# Designing a minibinder for peptidyl-prolyl cis-trans isomerase C

Peptidyl-prolyl cis-trans isomerase C is a small enzyme that speeds the interconversion of cis and trans peptide bonds preceding proline.

Target sequence: MAKALARHILVKTEAEAEQLKKRLDKGEDFAVLAKKHSICPSAKRGGDLGEVRPGQMVRVIDQVIFKKPVRVVHGPVKSQFGYHLVQVFFRE

The binder is a helical miniprotein of 91 residues.

Starting sequence: MSEEEEEEIRRRFERILRRMEERMALVEELIRRLEEEEESEEEEEDYKFLKEILERYEEFKAERGEPSEESVEGLNFLFFMVTTFLRDLLQ

This is the structural model for those sequences.
């Protein structure tokens, strides 16, 4: 049974996501940026998605959460809801 | 392509829509209350979010006759967002 712990930042434009990605790469706090900029309700929890299982997110985000290296911030990744920056803490 | 695959997608889509109905009733009530009250900056952000959620929900409902796998995935994520919002709001 696959599961992961992850967080994300969702914004409307690629430019916003790219700016935030650069700031994250420079060491700014992911949770602070999520609270300020993310349009997903998880923003109030620093972007925390909690426990995620396959199929709970749009396909492009599921692929990041379950297939990309953990701990690294990935993105921008486009979905029908905007642009995502995704970080996986661990997965099984 | 196959009728069986299309029917399975429809069943999954309808199941999510039924789960969404109760949440969307609350969303609509919250929108109504926010339109009647004096707004703070925080309440304005909530209102904008809820209006966007309602718009996206109506778009998914229009796909009900011919939903795709992408439609199912998108609606499921919308369900996640609404559920998260309502849980945090009502606690």
């Amino acid at each position: 049974m696959a599961k992961a712990l992850a967080r994300h930042i969702l914004v409307k434009t690629e430019a916003e996501a790219e700016q935030l990605k650069k700031r994250l790469d420079k060491g700014e706090d992911f949770a602070v940026l999520a609270k300020k900029h993310s349009i997903c309700p998880s923003a109030k929890r620093g972007g925390d998605l909690g426990e995620v299982r396959p199929g709970q997110m749009v396909r492009v985000i599921d692929q990041v959460i379950f297939k990309k290296p953990v701990r690294v911030v990935h993105g921008p990744v486009k979905s029908q809801f905007g642009y995502h920056l995704v970080q996986v803490f661990f997965r099984e | 392509m196959s009728e069986e695959e299309e029917e399975e997608i429809r069943r999954r889509f309808e199941r999510i829509l039924r789960r969404m109905e109760e949440r969307m009733a609350l969303v609509e009530e919250l929108i109504r209350r926010l339109e009647e009250e004096e707004e703070s900056e925080e309440e304005e952000e909530d209102y904008k979010f809820l209006k966007e959620i309602l718009e996206r929900y109506e778009e998914f409902k229009a796909e009900r006759g011919e939903p795709s796998e992408e439609s199912v995935e998108g609606l499921n994520f919308l369900f996640f967002m609404v559920t998260t919002f309502l849980r945090d709001l009502l606690q």

The site on the target is built largely from loops. One stretch carries Ile39 and Cys40 and leads into a helix bearing Pro41, Lys44 and Arg45. Another runs from Gly55 through Met57 and Val58 to Arg59, and a further loop presents Gln80 and Phe81. The target's strands contribute His8, Leu10 and Leu49.

The binder faces this site with helices 2 and 3. From here on, target residues are labeled as such, and all others belong to the binder. Each step mutates the running best, initially the starting design. Every effect rests on how a structure prediction model rates the interface, so structures and outcomes are computed, not measured.

## Step 1: Phe77Val/Met81Val

Phe77Val/Met81Val scores far below the starting design. Both positions lie on helix 3, where Phe77 sits among target His8, Met57, Val58, Phe81 and His84, and Met81 meets target Cys40, Pro41 and Phe81. The variant cannot be placed reliably on the target. Valine is short and less suited to a helix, so lost hydrophobic packing is a plausible cause, though either mutation could be responsible.

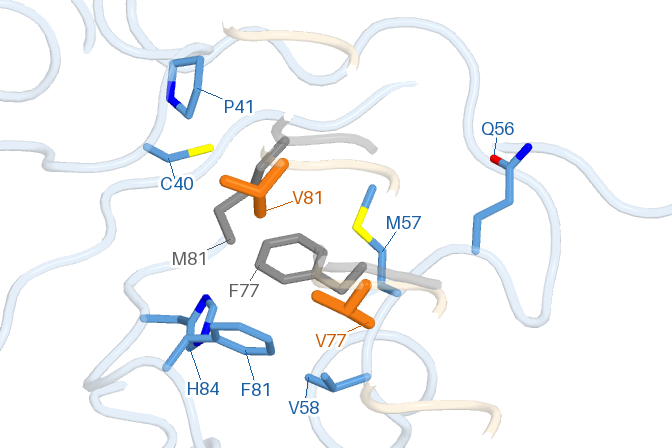
Phe77Val/Met81Val is overlaid on the earlier pose near target Pro41, Met57 and Phe81, with old side chains gray, new ones orange and target residues blue. Each close-up shows one of several predicted models, with close polar atoms joined by dashes; the text follows the consensus of the predictions, so the two can differ.

## Step 2: Glu6Arg/Arg56Trp

Glu6Arg/Arg56Trp is predicted to improve binding and becomes the running best. Position 6, on helix 1, makes no lasting contact with the target in either form. On helix 2, Arg56 lies against target Phe81 and hydrogen bonds to the backbone of target Gln80. Trp56 gives up that bond but spans target Leu10, Ile39 and Phe81, while Phe49 adds contacts with target Ile39, Cys40 and Ala43. The broad indole ring probably suits this nonpolar patch, although its effect is not isolated.

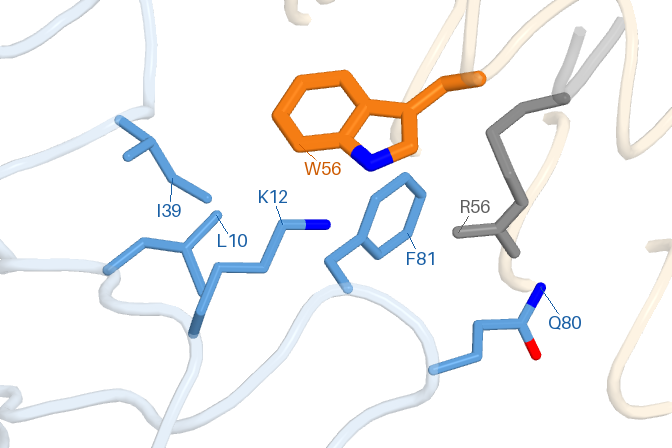
Arg56Trp is shown with target Leu10, Ile39, Gln80 and Phe81.

## Step 3: Glu45Asp/Phe49Val

Glu45Asp/Phe49Val, on helix 2, is computed to be unfavorable. Phe49 covers target Ile39, Cys40, Pro41, Ala43 and Lys44, whereas Val49 reaches only target Pro41. The shorter Asp45 gives up just a glancing contact with target Lys35, so removal of the aromatic ring is the likelier cause.

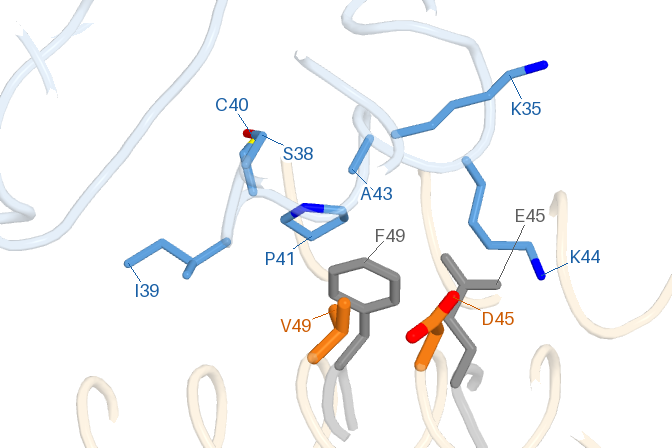
Glu45Asp/Phe49Val appears beside target Lys35, Ile39, Pro41 and Lys44.

## Step 4: Phe77Pro/Leu89Tyr

Phe77Pro/Leu89Tyr is predicted to impair binding severely, and no dependable model of the complex emerges. In the running best, Phe77 nestles against target His8, Met57, Val58 and Phe81, while Leu89 only grazes target Lys44. Proline removes the aromatic ring and lacks the backbone NH needed for helical hydrogen bonding, so it may disrupt both the packing and helix 3 itself.

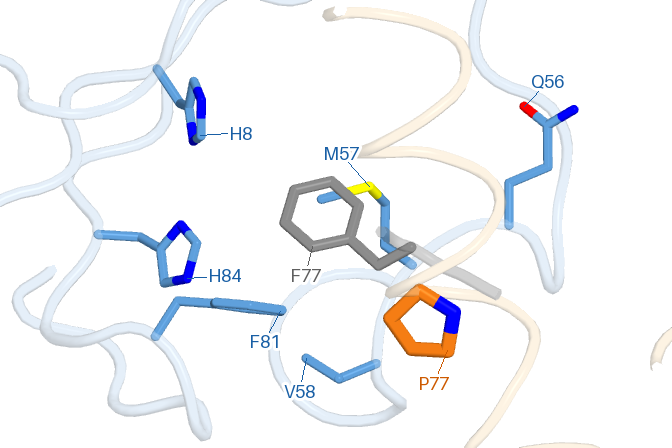
Phe77Pro is drawn with target His8, Met57, Val58 and Phe81.

## Step 5: Glu69Gln/Thr84Asn

Glu69Gln/Thr84Asn scores above the running best, and both helix 3 mutations carry forward. Glu69 has no steady partner, whereas Gln69 brushes target Arg59. Position 84 trades a faint contact with target Arg45 for an equally faint one with target Leu49. Neutral amides are reasonable at a solvent-exposed rim, but these contacts do not explain the gain.

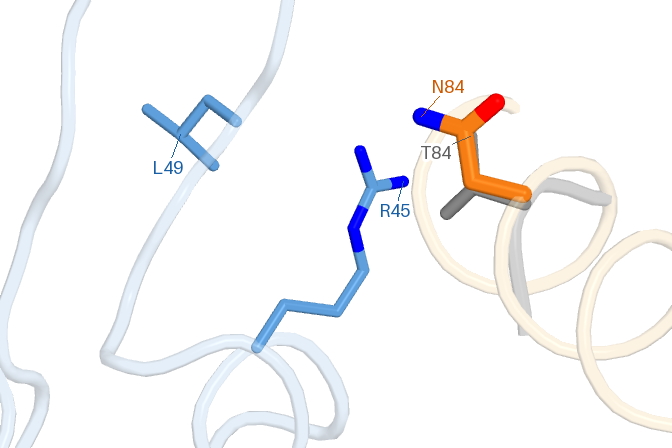
Thr84Asn is shown with target Arg45 and Leu49.

## Step 6: Gly74Gln/Met81Ile

Gly74Gln/Met81Ile is computed to be unfavorable. Gly74 lies just within reach of target Val58, Gln80 and Phe81, and the larger Gln74 presses against target Gln80. Ile81 keeps contact with target Cys40 but exchanges target Phe81 for Pro41. Trp56 and Asn84 gain contacts, yet Phe49 loses target Ile39 and Phe60 loses target Phe81. A side chain in the space left by glycine may shift the binder, but this step cannot separate the two mutations.

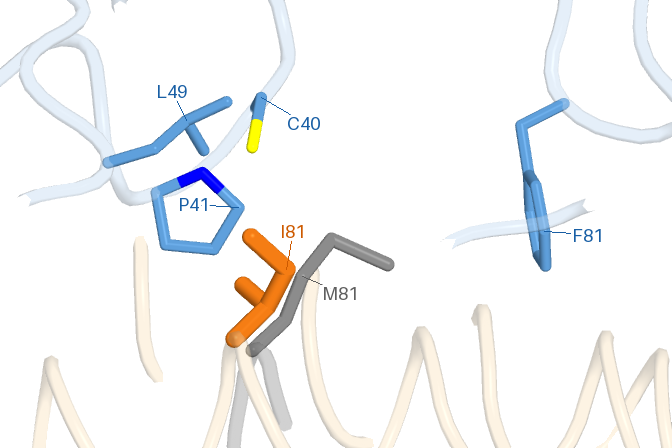
Met81Ile appears among target Cys40, Pro41, Leu49 and Phe81.

## Step 7: Glu52Ile/Ile53Leu

Glu52Ile/Ile53Leu is computed to be favorable and joins the running best. Glu52 skims target Lys12 and Ile39, and Ile52 retains only the latter. Leu53 rests on target Pro41 as Ile53 does, and farther away Asp88 gains packing against target Arg45. These small changes leave the cause uncertain. Leucine's greater helix propensity may help, as may a nonpolar neighbor for target Ile39.

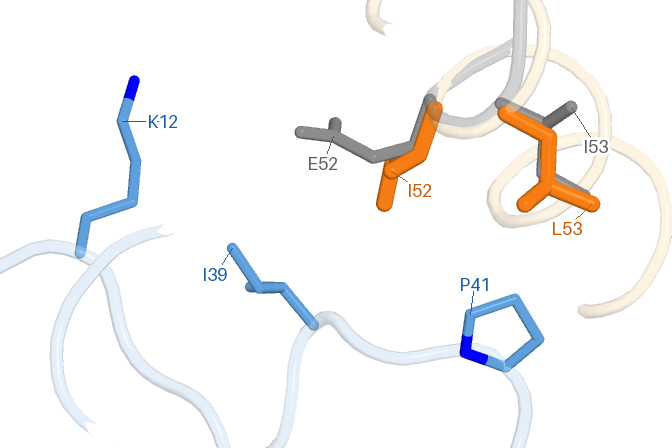
Glu52Ile/Ile53Leu is drawn beside target Lys12, Ile39 and Pro41.

## Step 8: Phe80Tyr/Met81Ser

Phe80Tyr/Met81Ser scores below the running best. On helix 3, Phe80 lies across target Leu49, Gln56 and Met57. Tyr80 gains a hydrogen bond to the backbone of target Leu49, but its packing narrows to target Met57. The small, polar Ser81 loses methionine's hold on target Cys40 and Phe81. The new bond apparently does not repay the lost nonpolar contact.

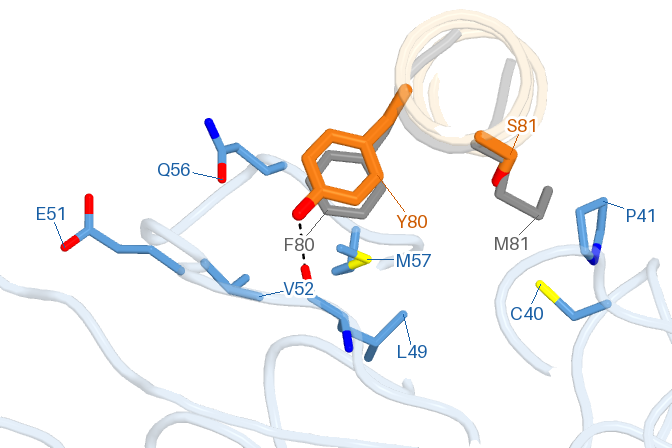
Phe80Tyr/Met81Ser is shown with target Cys40, Leu49, Gln56 and Met57.

## Step 9: Trp56Met/Asn76His

Trp56Met/Asn76His is computed to be strongly unfavorable. Trp56 bridges target Leu10 and Phe81, whereas Met56 reaches only the latter, and neighboring contacts rearrange. His76, like Asn76, makes only marginal contact with target Gly55 and Gln56. This suggests that hydrophobicity alone is insufficient at position 56, where a flexible chain cannot cover the area of a rigid indole.

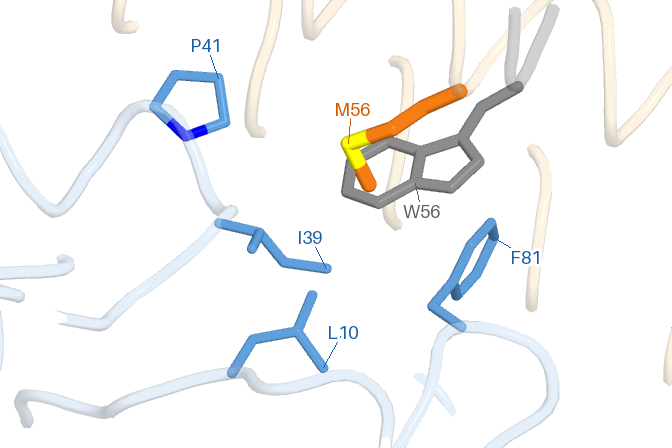
Trp56Met appears with target Leu10, Ile39, Pro41 and Phe81.

## Step 10: Phe60Glu/Phe85Ile

Phe60Glu/Phe85Ile is predicted to impair binding. Phe60, on helix 2, leans against target Gln80 and Phe81, and Phe85, on helix 3, against target Pro41. Both replacements hardly reach those partners. A carboxylate is a poor match for an aromatic face, and isoleucine is shorter than phenylalanine, so each mutation may contribute.

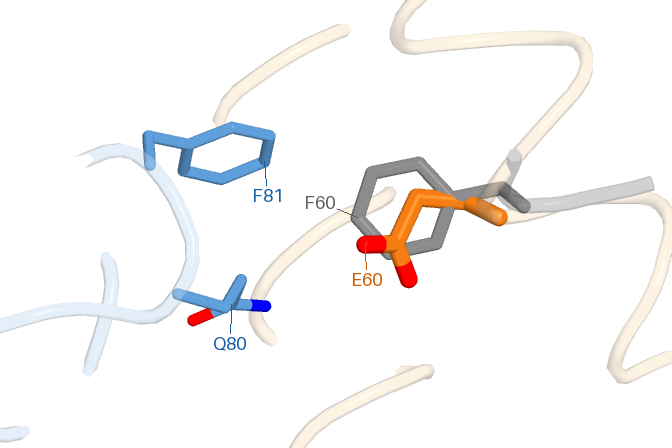
Phe60Glu is drawn next to target Gln80 and Phe81.

## Step 11: Glu45Arg/Asp46Asn

Glu45Arg/Asp46Asn scores about level with the running best and is not kept. The salt bridge from Asp46 to target Lys44 becomes a hydrogen bond from Asn46. The binder's new Arg45 replaces a faint contact with target Lys44 by a hydrogen bond to the backbone of target Lys35. These polar links may together offset the lost charge pair.

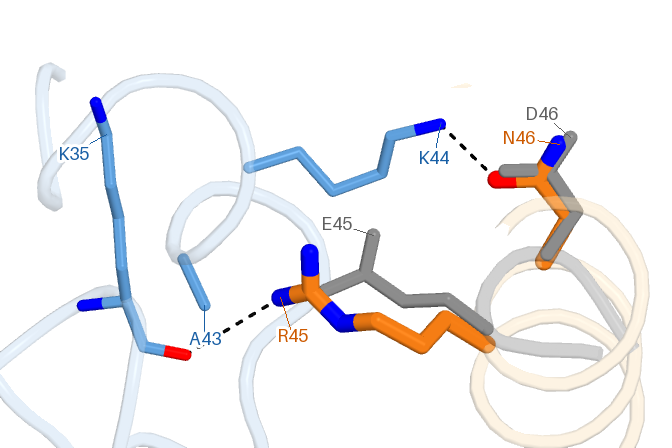
Glu45Arg/Asp46Asn is shown with target Lys35, Ala43 and Lys44.

## Step 12: Trp56Gln/Met81His

Trp56Gln/Met81His is computed to be unfavorable. Gln56 keeps target Phe81 but loses target Leu10, while His81 keeps target Cys40 but loses target Phe81. Both mutations bring polar groups to a largely nonpolar surface, where the cost of shedding water probably goes unrewarded.

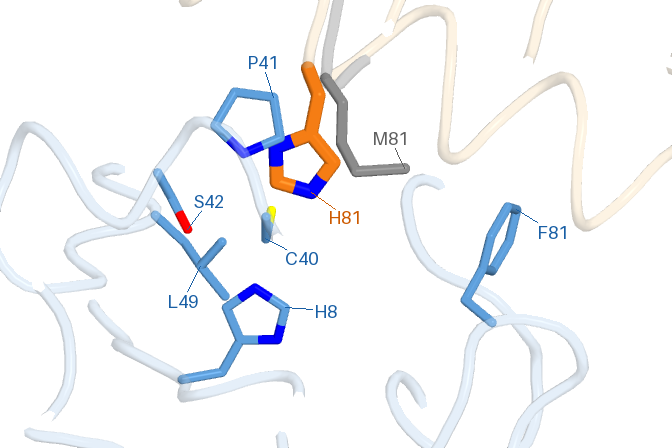
Met81His appears among target His8, Cys40, Pro41 and Phe81.

## Step 13: Glu45Lys/Asp46Gln

With Glu45Lys/Asp46Gln, the design scores below the running best. Lys45 finds no steady partner, and Gln46 merely grazes target Lys44 where Asp46 forms a salt bridge. Step 11 makes the same change in net charge without a penalty, so the difference here may be that no hydrogen bonds replace the bridge.

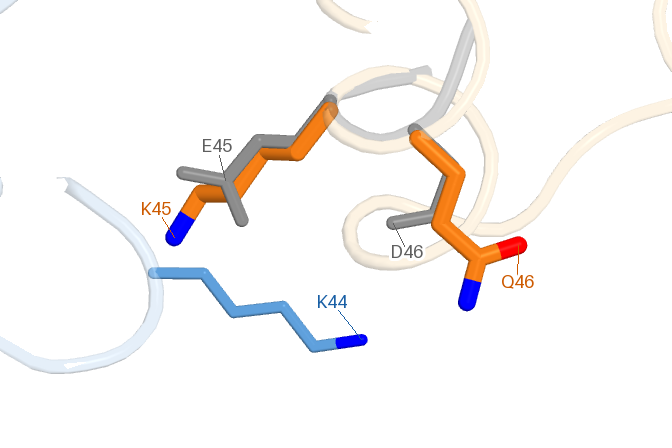
Glu45Lys/Asp46Gln is drawn with target Lys44.

## Step 14: Phe49Leu/Phe85Trp

Phe49Leu/Phe85Trp is predicted to impair binding greatly. The binder's Leu49 keeps target Pro41 but loses target Cys40, while Trp85 stays on target Pro41. Elsewhere, Phe80 parts from target Leu49 and Met81 from target Phe81. Shrinking one side chain and enlarging another around the same proline may unseat helix 3, though neither mutation is tested alone.

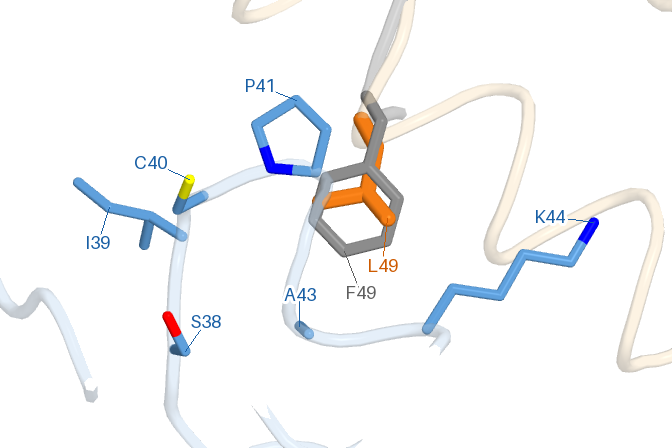
Phe49Leu is shown beside target Ile39, Cys40, Pro41 and Ala43.

## Step 15: Gln69Asp/Phe85Gln

Gln69Asp/Phe85Gln scores below the running best. Asp69 loses the light contact with target Arg59, and a salt bridge between Glu42 and target Lys44 disappears. Gln85 still meets target Pro41, but an amide probably offers less than phenylalanine, since aromatic faces interact well with proline rings.

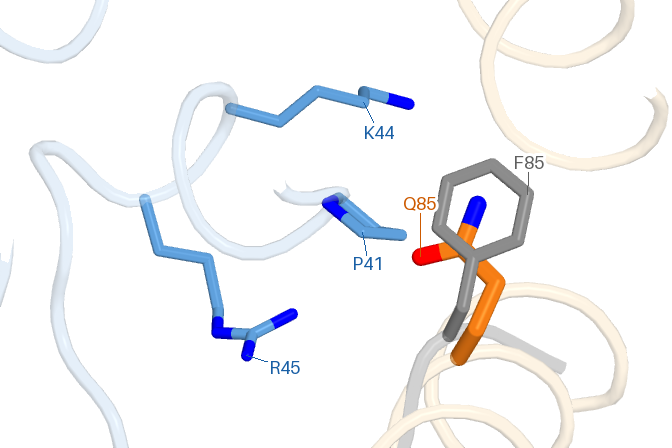
Phe85Gln appears with target Pro41, Lys44 and Arg45.

## Step 16: Phe60Leu/Met81Ile

Phe60Leu/Met81Ile is predicted to improve binding and becomes the running best. Leu60 releases target Gln80 but remains against target Phe81. Ile81 moves from target Phe81 to Pro41 while keeping target Cys40. Trp56 gains target Cys40 and Pro41, and Glu73 takes over the contact with target Val58 from Phe77.

Met81Ile also appears in the unfavorable step 6, with the same direct contacts. The contrast suggests that Gly74Gln is the liability there, or that isoleucine needs Leu60 or the intervening helix 2 mutations to pay off.

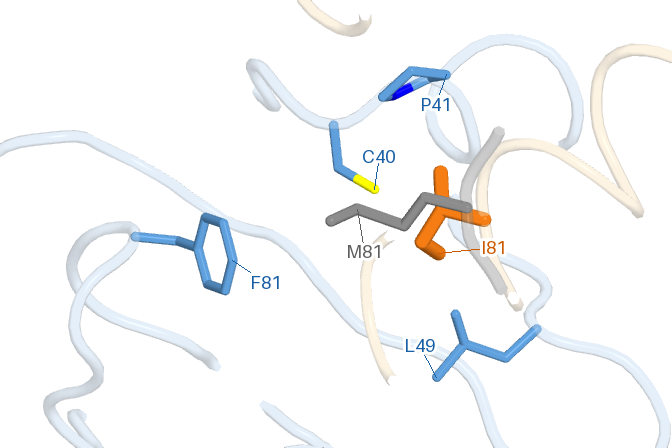
Met81Ile is drawn with target Cys40, Pro41, Leu49 and Phe81.

## Step 17: Asp46Lys/Phe80Met

Asp46Lys/Phe80Met is computed to be unfavorable. Reversing the charge at position 46 removes its salt bridge to target Lys44, and Glu42 loses its bridge too, although Glu45 forms one instead. Met80 retains target Leu49 and Met57 but misses target Gln56. Both poorer charge pairing and the missing ring are plausible causes.

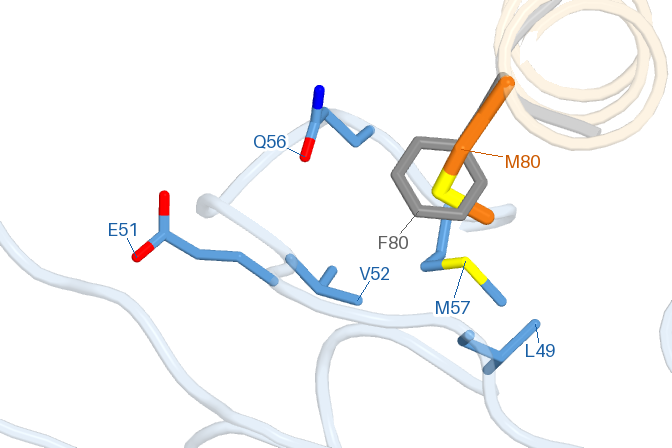
Phe80Met is shown with target Leu49, Gln56 and Met57.

## Step 18: Glu73Pro/Phe77Ile

Glu73Pro/Phe77Ile scores far below the running best, and its position on the target is uncertain. Glu73 ordinarily lies against target Val58 and engages target Arg59 through both a salt bridge and a hydrogen bond to its backbone. Proline can supply neither link and may distort helix 3. Ile77 also removes the ring that meets target His8, Met57 and Phe81.

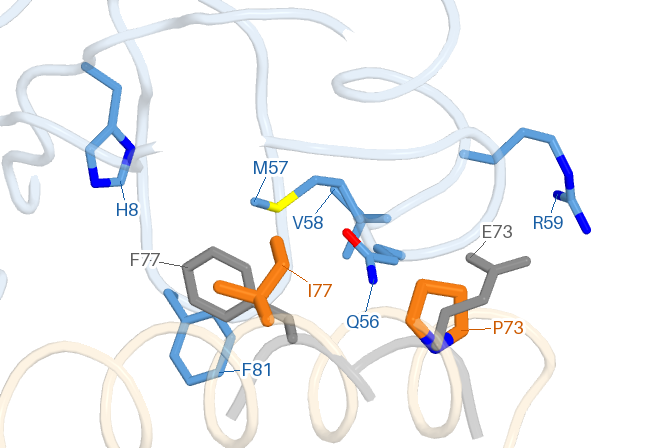
Glu73Pro/Phe77Ile appears with target His8, Met57, Val58, Arg59 and Phe81.

## Step 19: Leu53Ser/Asp88Met

Leu53Ser/Asp88Met is computed to be roughly neutral, so the running best stands. Ser53 scarcely reaches target Pro41, where Leu53 makes firm contact. Met88 exchanges the salt bridge to target Arg45 for packing along target Lys44 and Arg45. Their long side chains offer nonpolar surface, which, together with added contacts from Trp56 and Phe77, may balance the losses.

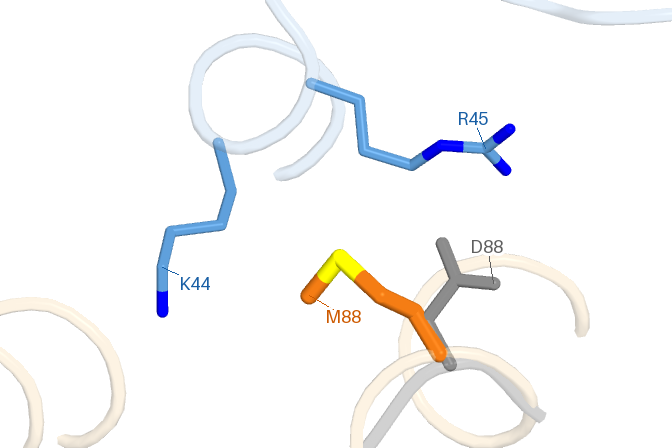
Asp88Met is drawn beside target Lys44 and Arg45.

## The resulting design

The overall best comes from step 16 and scores far above the starting design. It carries Glu6Arg/Glu52Ile/Ile53Leu/Arg56Trp/Phe60Leu/Glu69Gln/Met81Ile/Thr84Asn.

Final sequence: MSEEEREEIRRRFERILRRMEERMALVEELIRRLEEEEESEEEEEDYKFLKILLEWYEELKAERGEPSQESVEGLNFLFFIVTNFLRDLLQ

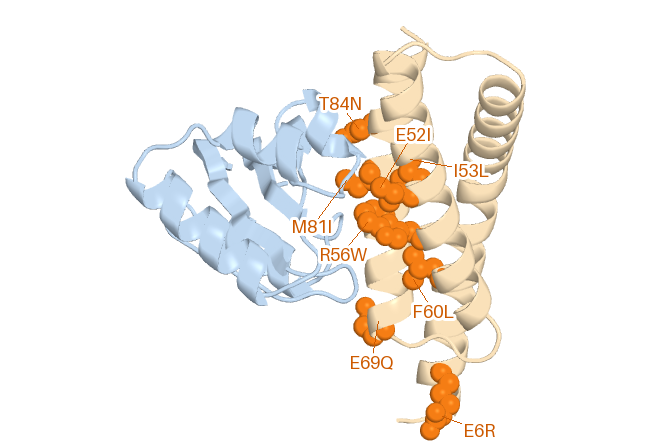
The whole final complex shows the target in pale blue and the binder in pale orange, with side chains that differ from the start as orange spheres.

## What this target wants from a binder

The predictions favor a broad hydrophobic face built around aromatic rings. Phe77 sits against target His8, Met57 and Phe81, and every variant that replaces it loses a reliable placement. Trp56 spans target Leu10, Cys40, Pro41 and Phe81. Phe49 and Phe85 both meet target Pro41, while Phe80 covers target Leu49, Gln56 and Met57. Medium-sized nonpolar side chains, Leu60 and Ile81, complete this face.

At the rim, the favored design pairs acids with the target's basic residues: Glu42 and Asp46 with target Lys44, Glu73 with target Arg59, and Asp88 with target Arg45. Positions 46 and 88 appear to tolerate neutral replacements that preserve a hydrogen bond or add packing.

The predictions disfavor variants with proline at positions 73 or 77, smaller side chains at 49, 56 or 77, or polar ones at 60, 81 or 85. Extra bulk at 74 or 85 is also suspect. Because the mutations come in pairs, these preferences are inferences, firmest where several different pairs agree.